Reshaping a nanobody's interface with a DUF1292 protein

The target is a DUF1292 domain-containing protein from Paenibacillaceae. All structures and binding outcomes here are computed rather than measured, so they may be mistaken.

Target sequence: MSSEDRAGTPERQSELRSRYGRQLALVSEDGSEEMYAIAAEYRLDGQVYAALQTSAMKKQDELAFFRVVPKEDGDFELDAVTDEDEWEAVAEAYDELLFSEEERS

Starting nanobody: ELQLVESGGGLVQAGGSLTVSCAASGFTVSRDDMGWSRQAPGKERELVAAIDSDGNTYYADTVKGRFTISRDNAKNTLYLQMNSLKPEDTAMYYCAKATRSGPLILAYWGQGTQVTVSG

In silico complex, binder last:
Amino acid sequence: MSSEDRAGTPERQSELRSRYGRQLALVSEDGSEEMYAIAAEYRLDGQVYAALQTSAMKKQDELAFFRVVPKEDGDFELDAVTDEDEWEAVAEAYDELLFSEEERS
Amino acid sequence: ELQLVESGGGLVQAGGSLTVSCAASGFTVSRDDMGWSRQAPGKERELVAAIDSDGNTYYADTVKGRFTISRDNAKNTLYLQMNSLKPEDTAMYYCAKATRSGPLILAYWGQGTQVTVSG
């Protein structure tokens, strides 16, 4: 029954990168900024996610994941993925994309 | 692609004034949220001013009353007028495309322009 019910092969997206480029800053409440590279953007089970990474995070092999929600004006909302089960699924999908990329290179 | 070119920086004495500008291509400044950030030596980059598509403005407390963000739609250019400059205002100034999201998103497509306040 569930063998044909394959959840989420991640599918690469580029809408966030096309709008904002390879990097973007997120601004804290105190006005300070953290610069994030867009390491990947992908759709998983109907929801678009972005893997974002500061330089410090890259050195520690860490990522922040965000849900990417389109707005009517052509911009996007970024909601941090904080739920543990969602985070693990999104992180596993990211690893799957990396494996596919290495296979093609 | 989208491009922002900052200019107008330079050396100015404390108490002086300076205007920096940011010419945009690939999008329309008046239809987007825009901002100015600065990065002083040894410090993190910080947003100092922003203007939305409706003309509402925001300023960091450290520059409020001294700095004015504006745009010229005919030239597709964003400005930051800086008055009563202080040595603490010394920084590289960047313009950015701003987007209201949960957090505010800033996209930087330019090289910045240096402002140095002596005295």

Numbering is sequential along each chain, without an antibody scheme, and residues belong to the binder unless marked as the target's.

The starting design lays its CDR3 loop along a target strand, with L104 and L106 hydrogen-bonded backbone to backbone with target V27 and A25. Between them, I105 rests on target L24, L26 and L78. Nearby, K97 forms a salt bridge with target D75, and T99 hydrogen-bonds to target Y20 and D75. Framework residues S37, R45 and L47 gather around target E33.

Design 1. D32K in CDR1 is paired with T99E in CDR3. D32 lies near the like charge of target D75, while T99 bonds to target Y20 and D75. The result is a predicted loss against the start, with no reliable pose. Glutamate may repel target D75, though either replacement could be responsible.

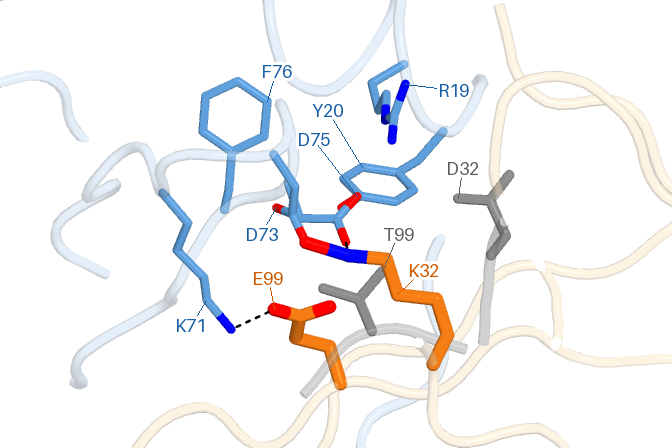
D32K and T99E near target Y20 and D75, with old side chains gray, new ones orange and target residues blue. Throughout, dashed lines are the polar contacts of just the one model drawn; the discussion ignores those that don't recur across predictions.

Design 2. A107P replaces the CDR3 alanine resting on target Y20. A predicted loss follows, and the binder's placement becomes uncertain. Proline may constrain the backbone unfavorably beside the paired strand.

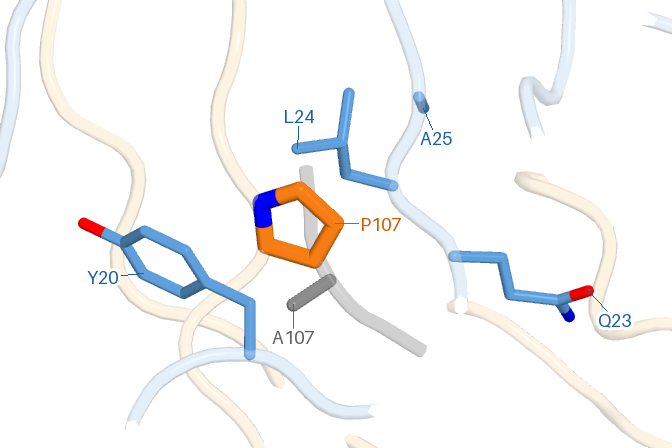
A107P beside target Y20, Q23, L24 and A25.

Design 3. R31T changes a CDR1 residue with no steady target contact, and G102R changes a CDR3 glycine that grazes target L78. The pair brings a predicted gain and becomes the running best. Neither new residue engages the target more closely. Framework W109 picks up target G21, while S101 loses its hydrogen bond to target L78. These contacts do not clearly explain the gain.

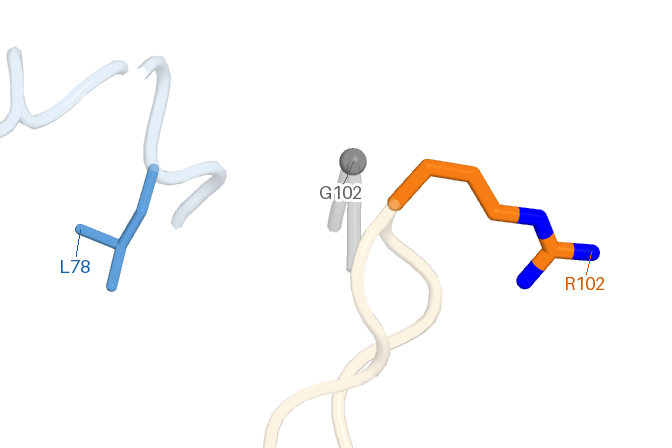
G102R beside target L78.

Design 4. T99I replaces the threonine lying against target Y20 and D75. The predicted gain is large, and I99 joins the running best. Isoleucine touches target Y20, L24 and L78, and neighboring R100 gains a backbone hydrogen bond with target L78. A larger, nonpolar side chain probably suits this hydrophobic patch better than a hydroxyl does.

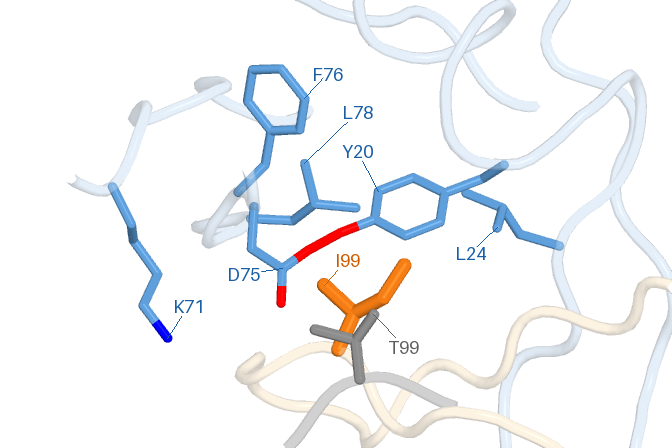
T99I among target Y20, L24, D75 and L78.

Design 5. L106V and A107G alter adjacent CDR3 residues: L106 leans on target V27 and E33, and A107 on target Y20. Together they give a large predicted loss, without a dependable pose. Trimming both side chains may remove too much packing.

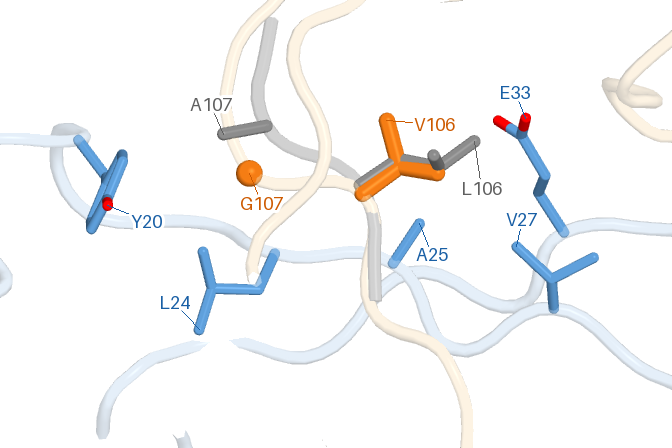
L106V and A107G near target Y20, V27 and E33.

Design 6. P103M and L104F replace the CDR3 residues touching target L26 and V27, respectively. The design suffers a large predicted loss. F104 keeps leucine's contacts, but M103 leaves target L26 and only brushes target V27, while R100 loses its backbone bond to target L78. The pair may disturb the loop's shape.

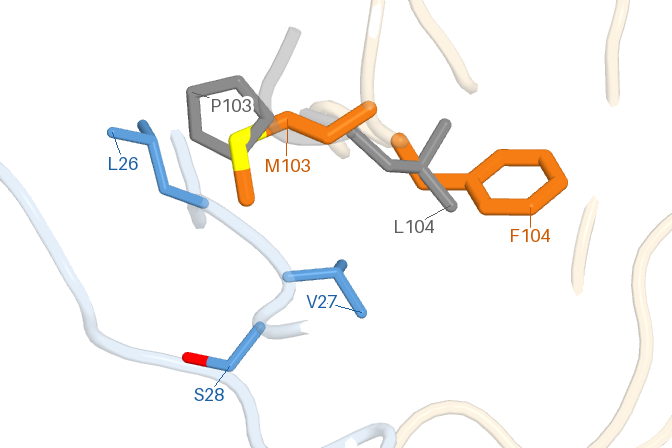
P103M and L104F along target L26, V27 and S28.

Design 7. L106V alone shortens the leucine that lies across target V27 and E33. This is enough for a large predicted loss. Valine keeps the backbone bond and touches target A25 and V27, but no longer reaches target E33. Leucine's reach seems important, which could also account for design 5.

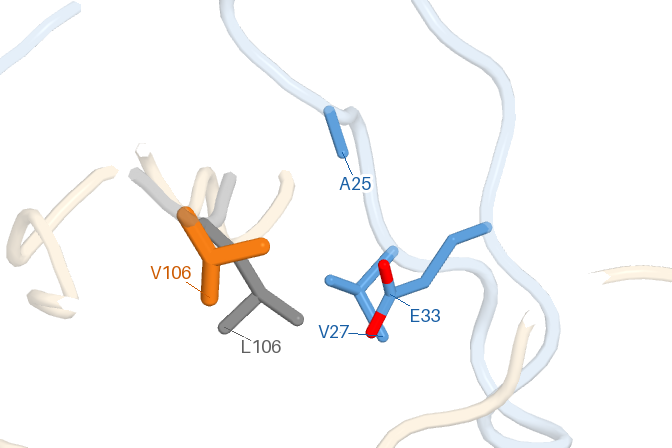
L106V beside target A25, V27 and E33.

Design 8. I99T and I105S exchange isoleucines for small polar residues. Both isoleucines touch target L24 and L78; I99 also meets target Y20, and I105 target L26 and F66. The predicted loss is large, and no trustworthy pose emerges. The hydrophobic patch probably loses much of its cover.

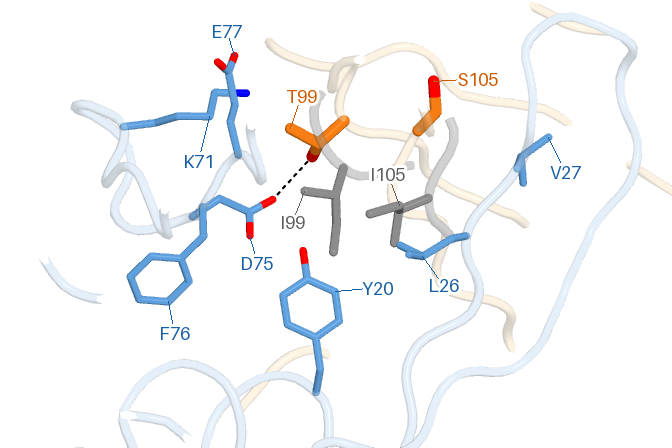
I99T and I105S near target Y20, L26 and F76.

Design 9. I99V shortens the side chain on target Y20, L24 and L78, while Y108P replaces a CDR3 tyrosine hydrogen-bonded to target E33. A large predicted loss results. Both new residues rest only on target Y20. Reduced packing, the missing hydrogen bond or proline's rigidity could each contribute.

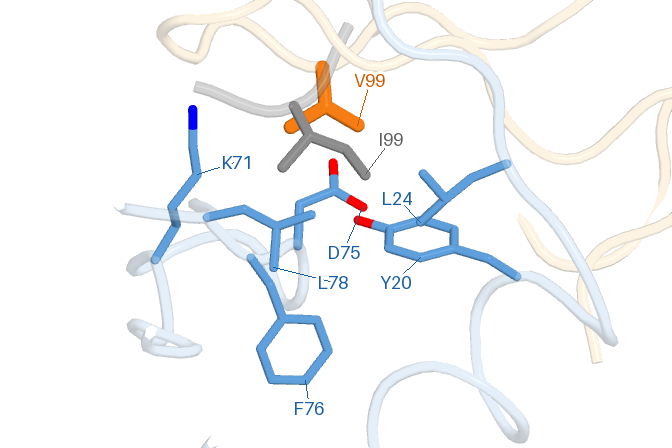
I99V near target Y20, L24 and L78.

Design 10. D32R reverses a charge near target D73 and D75, and L106K puts a charge where leucine meets target V27 and E33. The outcome is a large predicted loss, with the pose unresolved. Despite the nearby acids, lysine may sit poorly against nonpolar target V27, although its effect is not isolated.

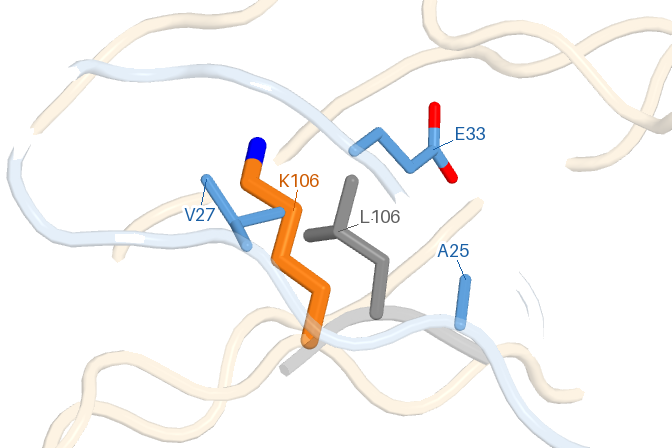
L106K beside target A25, V27 and E33.

Design 11. K97D replaces the CDR3 lysine that touches target Y20 and pairs with target D75. It produces a large predicted loss. D97 and D32 both form salt bridges with target R19, but D97 also lies near target D75. The new bridges apparently cannot offset turning that attraction into repulsion.

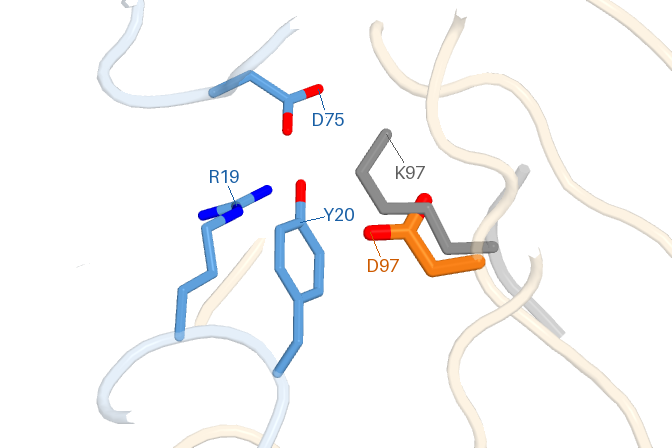
K97D among target R19, Y20 and D75.

Design 12. R100L and L104D change CDR3 residues that contact target E77 and V27 and bond to the backbones of target L78 and V27. They incur a large predicted loss and leave no credible pose. Leucine beside an acid and aspartate beside a valine are both plausible mismatches.

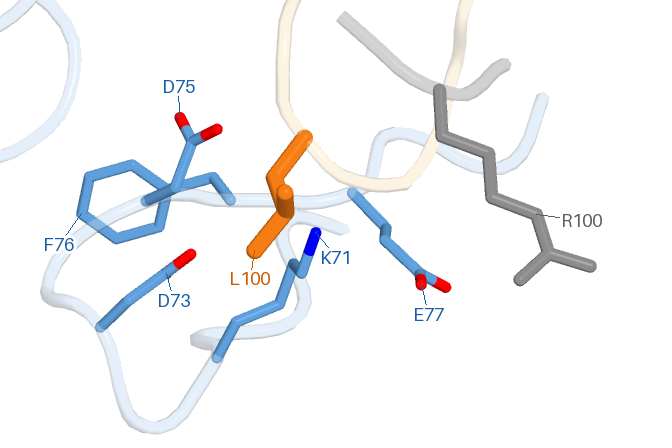
R100L overlaid on the earlier design's pose, near target K71, D75 and E77.

Design 13. K97M puts a neutral side chain where lysine meets target Y20 and D75. This gives a predicted loss. Methionine lies against target R19 and Y20 but cannot form the salt bridge. Together with the larger loss for aspartate, this suggests that positive charge matters here.

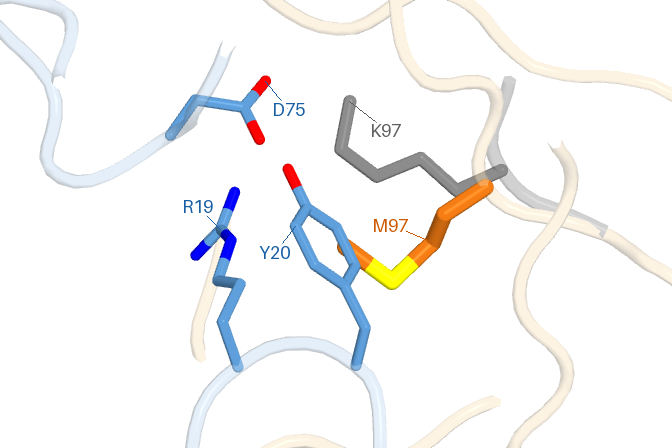
K97M among target R19, Y20 and D75.

Design 14. L104I and L106P replace the leucines whose backbones pair with target V27 and A25. There is a large predicted loss, and the binder cannot be placed with confidence. Proline lacks an amide hydrogen, so it may break the strand pairing, though I104 could contribute.

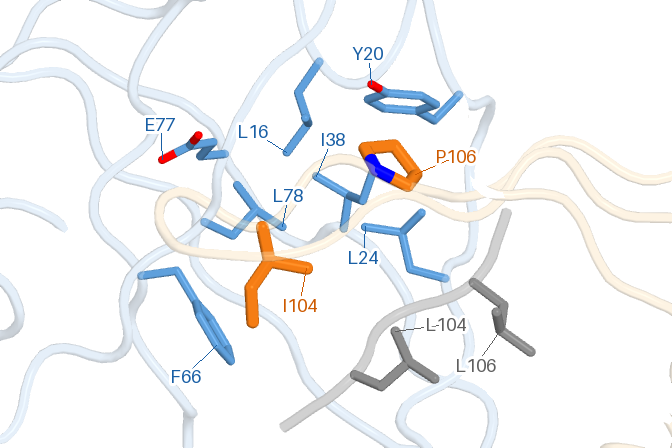
L104I and L106P overlaid on the earlier design's pose, with target Y20, L24, F66 and L78.

Design 15. G26K adds a side chain to a CDR1 glycine that just brushes target R19. The predicted loss is large. Lysine also only skims that arginine, and R100 loses contact with target E77. The contacts explain little, but the loop may need glycine's flexibility.

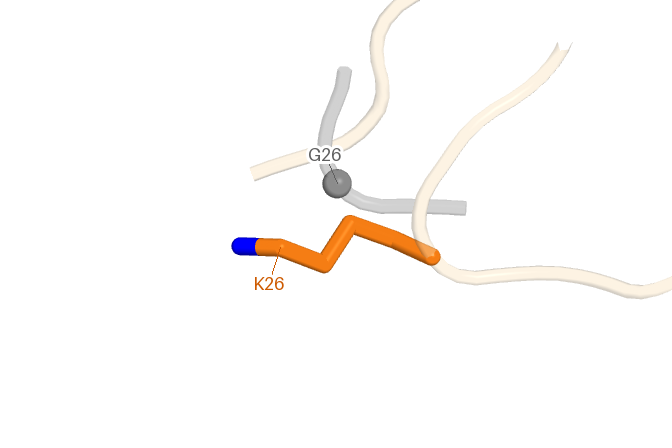
G26K, with no target residue close enough to draw.

Design 16. A107V enlarges the alanine on target Y20. Predicted binding is essentially unchanged, so the running best keeps alanine. Valine holds the same contact, while I99 slips off target L24. The extra bulk seems tolerated without adding anything.

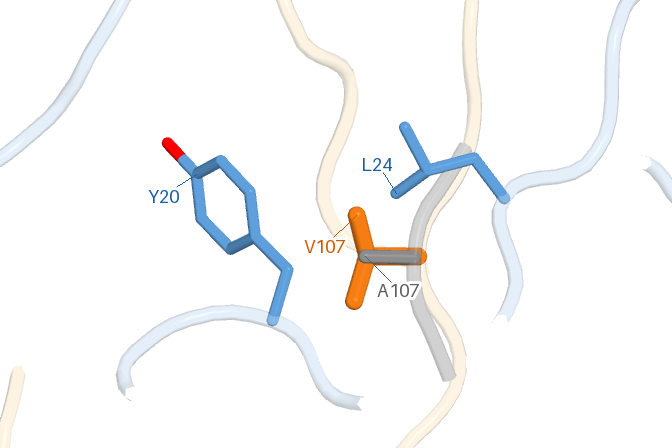
A107V beside target Y20 and L24.

Design 17. L104W enlarges the residue on target V27, and A107G removes the methyl group on target Y20. A predicted gain makes this the running best. W104 preserves leucine's contacts, and G107 only grazes target Y20, Q23 and L24. I99 gains target F76 as P103 leaves target L26. The loop may settle more favorably, but neither replacement can be credited alone.

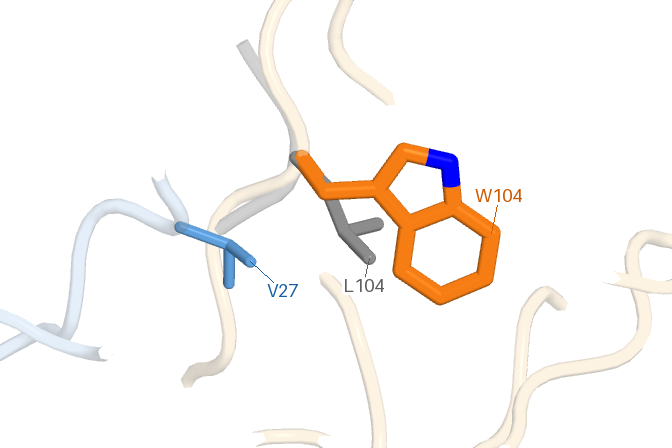
L104W beside target V27.

Design 18. W104F puts a smaller aromatic ring where tryptophan meets target V27. It causes a large predicted loss, with no dependable pose. Tryptophan's broad surface may help in this loop, yet leucine also served earlier, so size alone is an incomplete explanation.

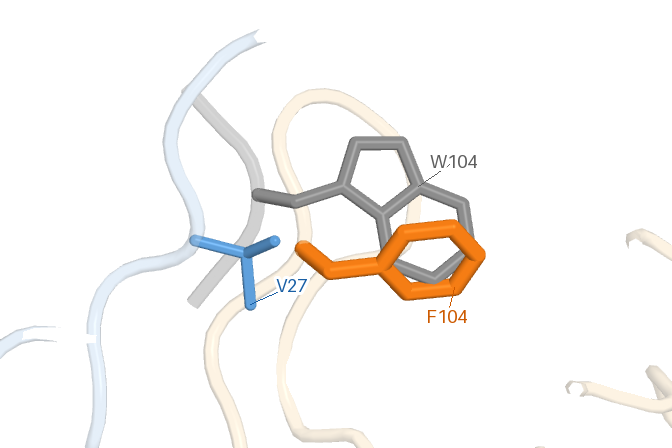
W104F beside target V27.

Design 19. I99T and G107A restore starting residues. I99 now touches target Y20, L24, F76, E77 and L78, whereas G107 hardly meets the target. The reversal brings a predicted loss. The pose shifts, T99 hydrogen-bonds to target Y20 and D75, and A107 returns to target Y20. Given design 4, lost hydrophobic packing at position 99 is the likelier cause.

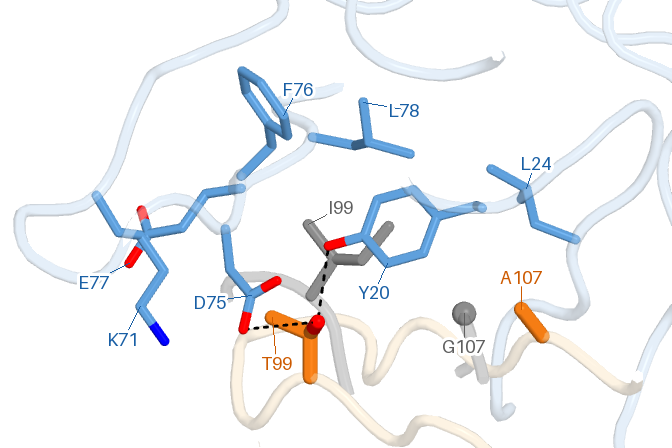
I99T and G107A near target Y20, L24, D75 and L78.

The best overall is design 17, a large predicted gain over the start. It carries R31T, T99I, G102R, L104W and A107G.

Final sequence: ELQLVESGGGLVQAGGSLTVSCAASGFTVSTDDMGWSRQAPGKERELVAAIDSDGNTYYADTVKGRFTISRDNAKNTLYLQMNSLKPEDTAMYYCAKAIRSRPWILGYWGQGTQVTVSG

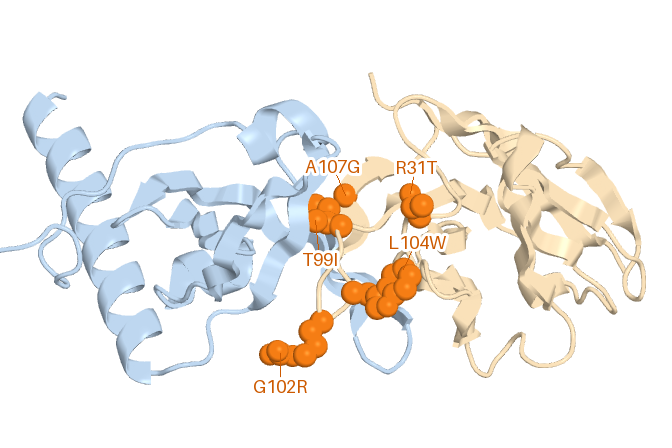
The final complex, with the target pale blue, the binder pale orange and side chains that differ from the start as orange spheres.

For this target, the predictions favor a CDR3 that pairs its backbone with target A25, V27 and L78 and covers the adjoining hydrophobic patch. Isoleucine at binder position 99 has the clearest support, and I105 shares its contacts with target L24 and L78. Position 106 favors leucine, which reaches across target V27 and E33, and position 97 favors a positive lysine facing target D75. Tryptophan at 104 does best in combination with glycine at 107. Framework S37, R45 and L47 still hold target E33, though alternatives there are untested.

The predictions disfavor shortening L106, removing the charge of K97, phenylalanine at 104, lysine at 26 and proline at 107. With less certainty, because the replacements came in pairs, they also argue against proline at 106 or 108 and against polar or charged side chains at 104 through 106.